A glycine on an exposed helix gives this site on 4-oxalocrotonate tautomerase its character: having no side chain, it leaves room amid a nonpolar patch bordered by charged residues.

Target sequence: MPYLQFDTDFEILDAAAAGFERAVAELYAEQMDADTSYTAVAIRDDLSIHLGRAEDERTVVLKADIRRGRTDERKRNLALAIMDLVAASFNVPAENQKVVFTEHDGNQMMGSDRVGEDWSETE

Starting minibinder, 93 residues: SSMEEKLEFLEEIYRLYMERAPEDLKEVVEEYIEEMRELIEENPDLEMADVFFKFMRILLEKRKRLEDEDEKDKIDRFFELLSEAYREAFRAQ

Predicted complex (target, then binder):
């Protein structure tokens, strides 16, 4: 039941945004062994963002709210895969990107039809 | 969008890309545009944005498997030009 929020300091056209959001949800499902139907992806573009190493070039920050239980390796692999997709799609070098994970107890993440649980490899 | 609309959009991307592509990338552009055309034809229910990002992911997986740095560089340069052409093609509509 993840919530993935992309903050960018450049415009992402609406026509591209929806496709990118779906691609990220698919990538999350593959890397995190999850169901795309419970993945939320949002974009906030044209923000004021400062990342010192970017030196006024394009910047993307991903804030990823996820259920507790994935390994650091899975999280790292996901972050790298998403940064690759962002770099390819929007010409943002990986060094100008940041990913921040926030883990929640699974029962703090819910939809109208279920309450989450901590994630496990047997899920 | 219909298959015809997606193919027409792809032709616009091709035109914009070829205006900017260095000579050494033109063969690669021809190959990848043809692959995108095949994706459109094989996936008539996908929106054009889905075709675009599906292709980007296919190329990223190909890039991971390559050992030749020159071939990786061609893919990276293609990404750079394609993202710009894609954005301009949407604005022209």
């Amino acid at each position: 039941m993840p919530y993935l929020q992309f903050d960018t300091d450049f415009e992402i056209l609406d026509a591209a945004a929806a496709g990118f959001e779906r691609a990220v949800a698919e990538l999350y499902a593959e890397q995190m062994d999850a169901d795309t139907s419970y993945t939320a992806v949002a974009i906030r573009d044209d923000l004021s963002i400062h990342l010192g190493r970017a030196e006024d070039e394009r910047t993307v920050v991903l804030k990823a709210d996820i259920r507790r239980g994935r390994t650091d390796e899975r999280k790292r692999n996901l972050a790298l895969a998403i940064m690759d997709l962002v770099a390819a799609s929007f010409n943002v070098p990986a060094e100008n990107q940041k990913v921040v994970f926030t883990e929640h107890d699974g029962n703090q993440m819910m939809g109208s039809d279920r309450v989450g649980e901590d994630w496990s490899e047997t899920e | 969008s219909s298959m015809e609309e997606k193919l027409e959009f792809l032709e616009e991307i091709y035109r914009l890309y070829m205006e900017r592509a260095p000579e050494d990338l033109k063969e690669v552009v021809e190959e990848y545009i043809e692959e995108m055309r095949e994706l459109i034809e094989e996936n008539p229910d996908l929106e054009m944005a889905d075709v675009f990002f599906k292709f980007m992911r296919i190329l990223l997986e190909k890039r991971k498997r390559l050992e030749d740095e020159d071939e990786k560089d061609k893919i990276d340069r293609f990404f750079e030009l394609l993202s710009e052409a894609y954005r301009e093609a949407f604005r022209a509509q």

Every structure and change in binding described here was computed, not measured.

The binder met the site with helices 3 and 4. Its F53 lay over that glycine, target G19, while its D50, R57 and R91 paired with the surrounding charges. Each mutant was made from the working design, meaning the best so far, and compared with it.

## Mutant 1: D50->G and S83->T

Binder D50, on helix 3, formed a salt bridge with target R22, and binder S83, on helix 4, grazed target A88, S89 and N91. Against the target, the double mutant was a large predicted regression. It could not be placed reliably. Losing the charge pair or loosening the helix with glycine may have contributed, but neither mutation was isolated.

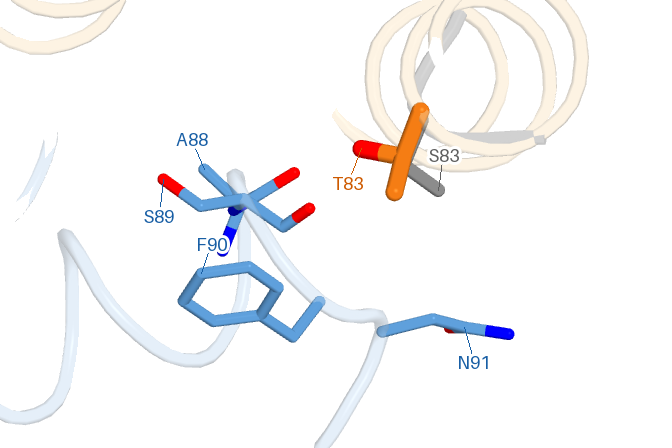
S83->T overlaid on the working design's pose, with the old side chain gray, the new one orange, and target A88, S89, F90 and N91 blue. Here and below, any dashes link polar atoms that lie close in one sampled model; the text counts only contacts that most of the models share.

## Mutant 2: F53->Y and F79->V

On helix 3, binder F53 rested against target A16, G19, F20, A23 and S89; on helix 4, binder F79 met target A88. After both mutations, predicted affinity was lower. Valine still reached target A88, but tyrosine lost target A16, and binder R91 parted from target E11. Two new hydrogen bonds to the target backbone apparently did not compensate.

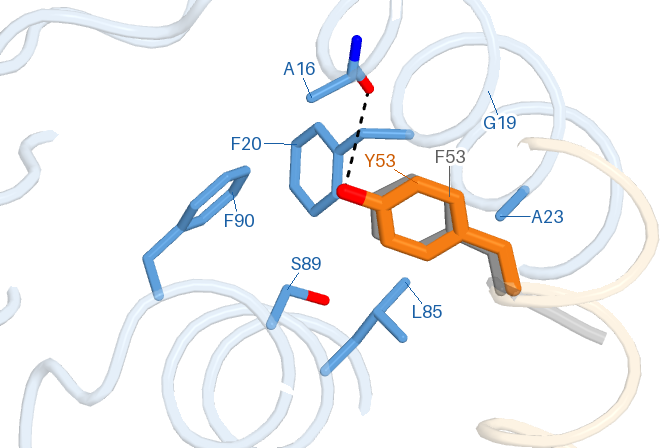
F53->Y among target A16, G19, F20, A23 and S89.

## Mutant 3: F53->V

Valine replaced the binder ring covering target G19 and its neighbours. According to the structural model, this greatly decreased binding. No dependable pose emerged, probably because a short, branched side chain could not span the patch.

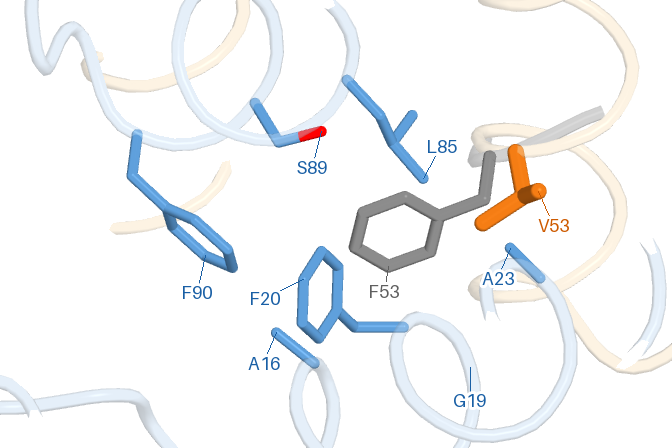
F53->V superimposed on the earlier pose, near target G19, F20 and A23.

## Mutant 4: D50->K

This mutation reversed the binder charge facing target R22. The prediction was a steep regression from the working design. The binder's placement became uncertain, consistent with an attraction turning into a repulsion.

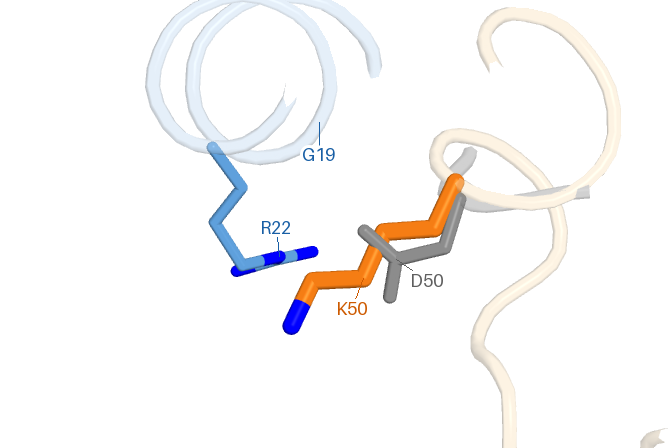
D50->K overlaid on the earlier pose, beside target G19 and R22.

## Mutant 5: M56->D

Binder M56, on helix 3, leaned on target A88. After the change to aspartate, expected affinity was far lower. The complex had no convincing arrangement, perhaps because a carboxylate is costly to bury against alanine.

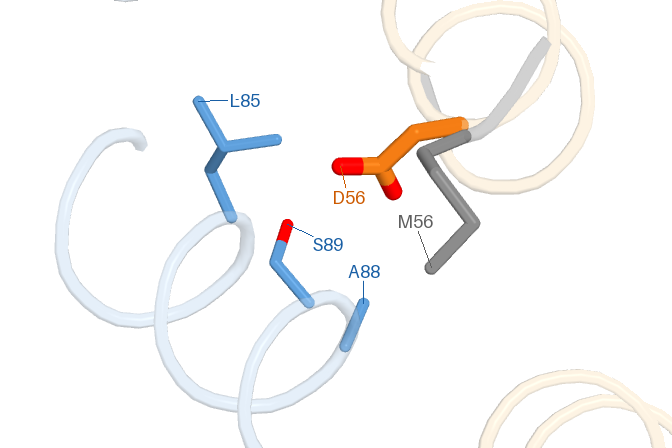
M56->D set on the earlier pose, with target L85, A88 and S89.

## Mutant 6: F79->L

Leucine took the place of the binder ring touching target A88. In the model, this decreased binding. Leucine only brushed that alanine, suggesting insufficient reach, and the links from binder F53 to target A16 and binder R91 to target E11 disappeared.

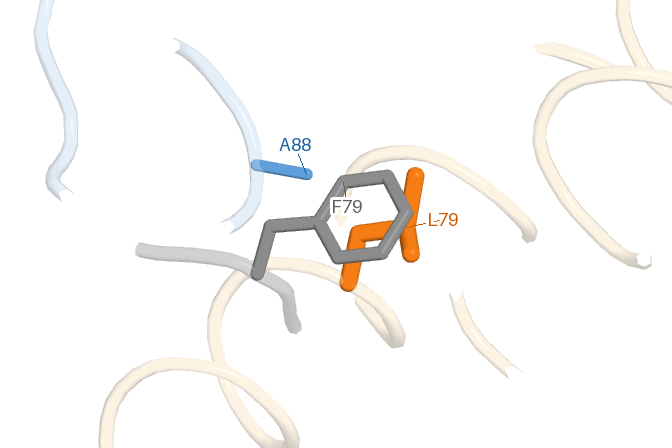
F79->L next to target A88.

## Mutant 7: L60->I

Binder L60, on helix 3, sat against target D84, L85 and A88. The computed result was essentially no change, and leucine stayed. Isoleucine kept the same partners, as might be expected of an isomer, and a new salt bridge from binder K64 to target D84 brought no evident benefit.

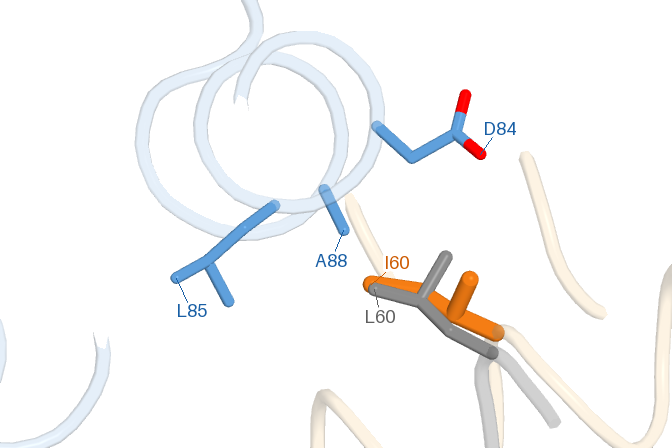
L60->I facing target D84, L85 and A88.

## Mutant 8: F53->Y

Here the only change was a hydroxyl on the binder ring over target G19 and F20. With it, predicted affinity was much lower. No trustworthy pose remained, possibly because the polar group suited the patch poorly. The contacts did not explain why the loss had been milder alongside F79->V.

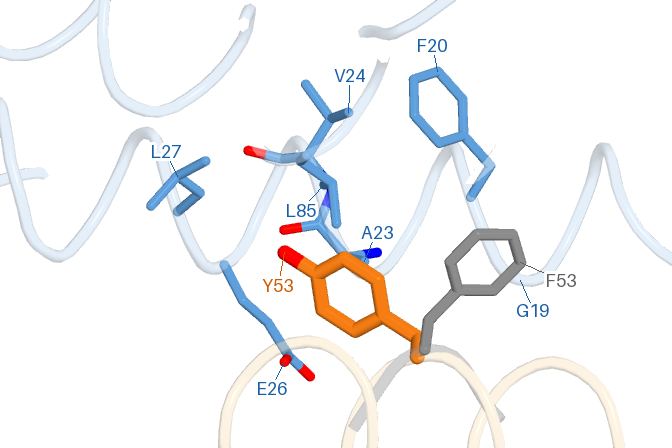
F53->Y superimposed on the earlier pose, among target G19, F20, A23 and L27.

## Mutant 9: E47->R

Binder E47, in a loop, made only glancing contact with target R22. According to the model, arginine here sharply decreased binding. The binder had no well-defined position. Charges act over a distance, so repulsion from target R22 was a plausible cause.

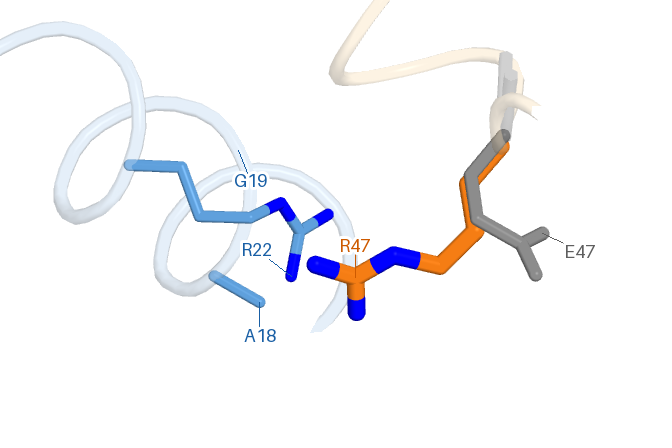
E47->R laid on the earlier pose, near target A18, G19 and R22.

## Mutant 10: D50->T and R87->V

Binder D50 paired with target R22, while binder R87, on helix 4, lay near the like charge of target R58. Together the mutations were a major predicted regression. No reliable complex was obtained; losing the salt bridge may have outweighed any relief from repulsion.

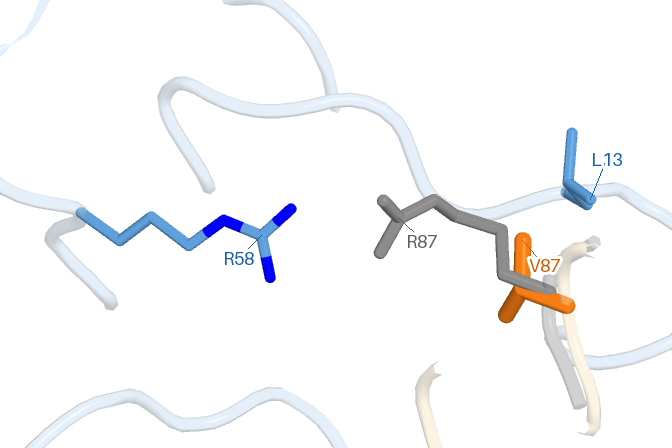
R87->V overlaid on the earlier pose, with target L13 and R58.

## Mutant 11: F79->M

A flexible, unbranched side chain replaced the binder ring on target A88. After this mutation, predicted affinity was far higher, and the mutant became the working design. Methionine kept that contact, binder F52 reached target S89, binder F53 added target F90, and binder S83 hydrogen-bonded to the backbone of target S89. Methionine may have let the neighbouring side chains settle closer. The bridge from binder R91 to target E11 was lost, so it appeared dispensable.

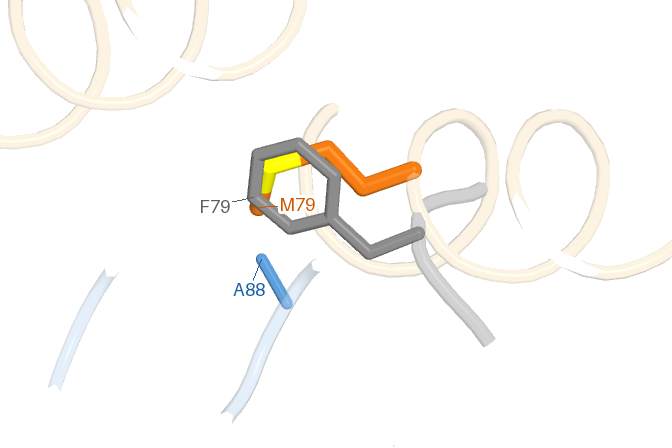
F79->M beside target A88.

## Mutant 12: R57->H

Binder R57, on helix 3, formed salt bridges with target E26 and E30 and lay across target L27. In the structural model, histidine greatly decreased binding. It managed only a hydrogen bond to target E30, and binder M79 left target A88. Histidine probably lacked the length and charge to engage both glutamates.

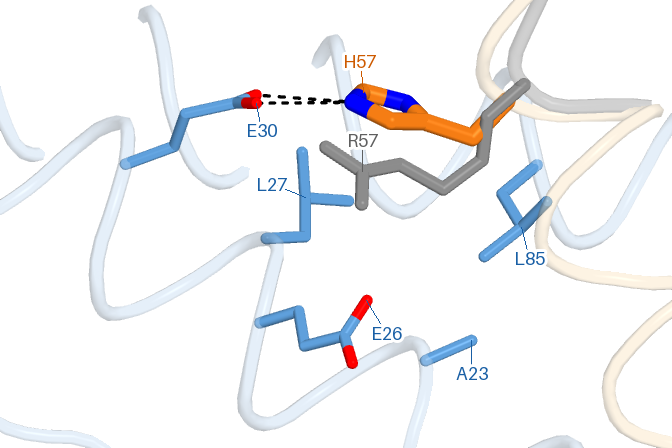
R57->H near target E26, L27 and E30.

## Mutant 13: R57->E

Glutamate replaced the binder arginine paired with target E26 and E30. This was a severe regression in predicted binding. The pose was unresolved, presumably because one acid now faced two others.

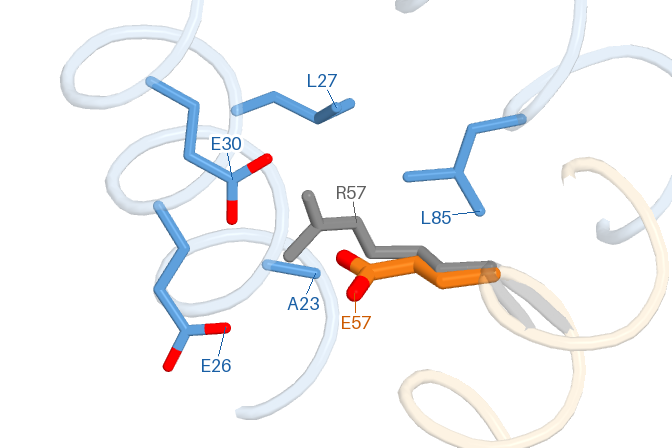
R57->E set on the earlier pose, opposite target E26, L27 and E30.

## Mutant 14: F53->Y

With M79 in the binder, its F53 touched target F90 as well as the patch around target G19. After the tyrosine substitution, computed affinity was again far lower. Tyrosine traded packing on target A16 for a hydrogen bond to its backbone, while binder S83 lost its bond to target S89. Accommodating the hydroxyl seemed to disturb the surrounding fit.

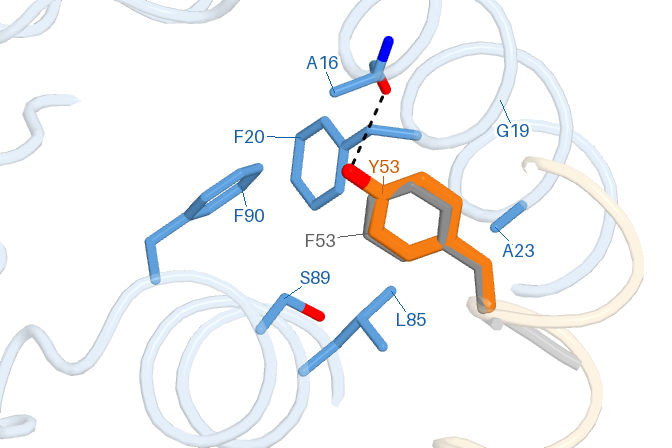
F53->Y with target A16, G19, F20, S89 and F90.

## Mutant 15: M56->I

A branched side chain replaced binder M56 against target A88. According to the model, binding was about unaffected, and methionine was retained. Isoleucine skimmed target L85, A88 and S89, and binder S83 lost its hydrogen bond. Set beside the aspartate result, this suggested that nonpolar character mattered more than exact shape.

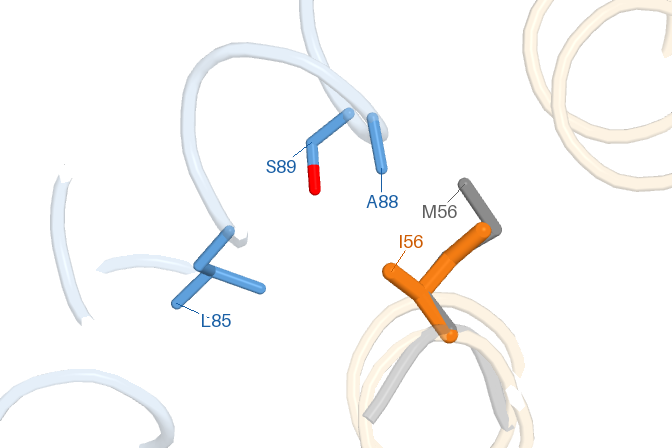
M56->I alongside target L85, A88 and S89.

## Mutant 16: R87->F and F90->L

On helix 4, binder R87 now scarcely reached target L13, while binder F90 covered target L13, A15 and A16. The pair was a predicted improvement, and both mutations joined the working design. The new ring met target A16 and F90, leucine kept its predecessor's contacts, and binder R91 regained target E11. Broader nonpolar coverage probably helped, though the credit could not be divided.

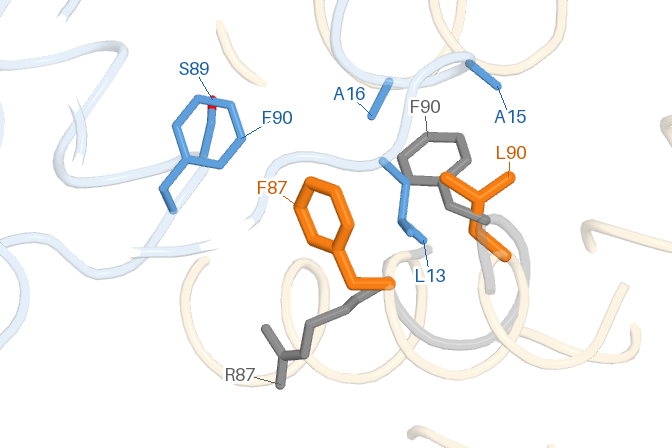
R87->F and F90->L against target L13, A15, A16 and F90.

## Mutant 17: F53->L

Binder F53 spanned target A16, G19, F20, A23, S89 and F90. With leucine there, expected affinity was much lower. Leucine picked up target L85 but gave up target A16, S89 and F90, implying that the patch needed the ring's breadth as well as its hydrophobicity.

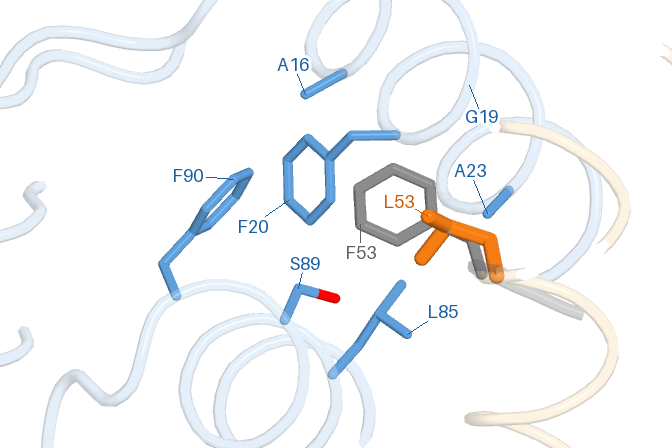
F53->L amid target G19, F20, A23 and L85.

## Mutant 18: R15->E and E80->K

Binder R15, on helix 1, had no lasting contact with the target; binder E80, on helix 4, rested on target N91. The two charge reversals left modelled binding roughly unchanged, and neither was kept. Binder E15 likewise found no partner, lysine merely grazed target N91, and binder F52 lost target S89. Neither original residue had a salt bridge to the target, which may explain the tolerance.

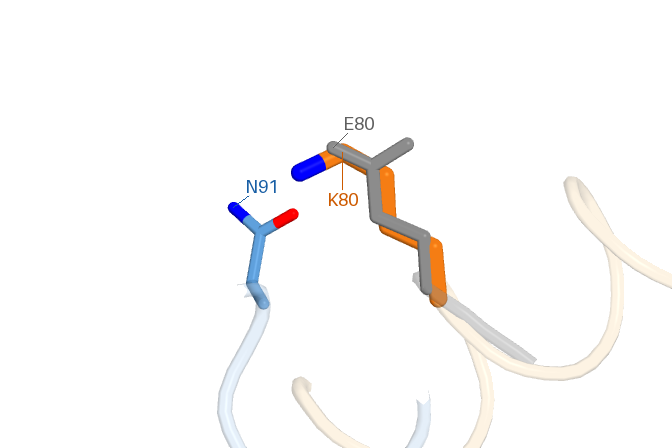
E80->K next to target N91.

## Mutant 19: R57->F and L90->F

Binder R57 engaged target E26, L27 and E30, and binder L90 lay on target L13, A15 and A16. This combination was a large computed regression. Binder F57 kept only target L27, binder F90 hardly met target L13, and binder R91 lost its bridge. The earlier results at binder position 57 pointed to the missing charge, although either mutation could have contributed.

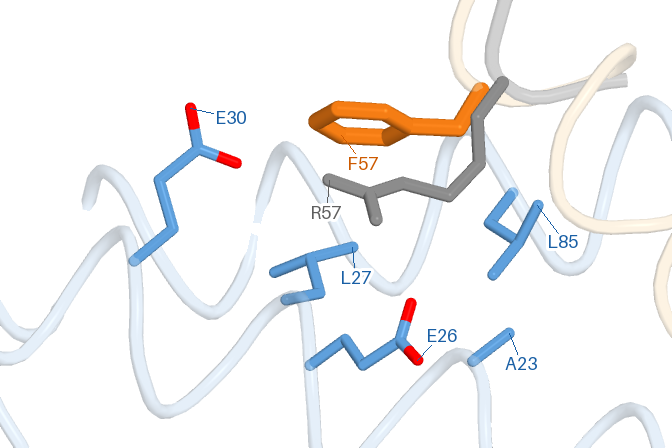
R57->F facing target E26, L27 and E30.

## The resulting design and the site's preferences

The best design was mutant 16, carrying F79->M, R87->F and F90->L. It was predicted to bind far better than the start, with a confidently modelled interface.

Final sequence: SSMEEKLEFLEEIYRLYMERAPEDLKEVVEEYIEEMRELIEENPDLEMADVFFKFMRILLEKRKRLEDEDEKDKIDRFMELLSEAYFEALRAQ

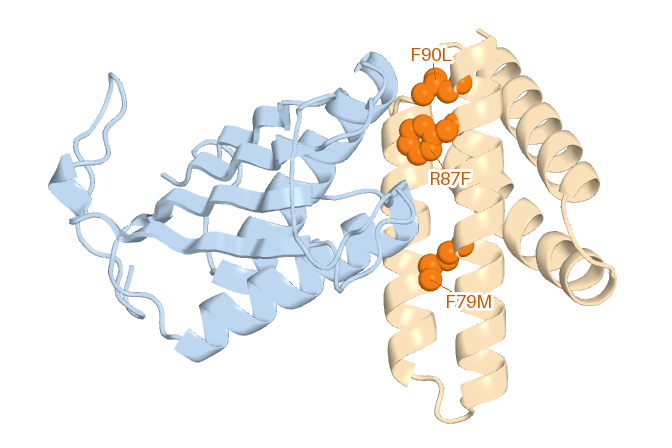
The whole final complex, with the target pale blue, the binder pale orange, and side chains that differ from the start as orange spheres.

The predictions favored a nonpolar centre flanked by complementary charges. On binder helix 3, that meant phenylalanine at 53 over target G19, aspartate at 50 facing target R22, and arginine at 57 reaching target E26 and E30. Binder positions 56 and 60 suited nonpolar side chains near target A88, and each tolerated isoleucine.

On binder helix 4, they favored methionine at 79 over phenylalanine or leucine, and the pairing of F87 with L90 across target L13, A15, A16 and F90. The binder's contacts through E80, S83 and R91 appeared secondary.

The changes they argued against were a smaller or hydroxyl-bearing side chain at binder position 53, positive charge at 47 or 50, aspartate at 56, and any replacement at 57 that gave up the salt bridges.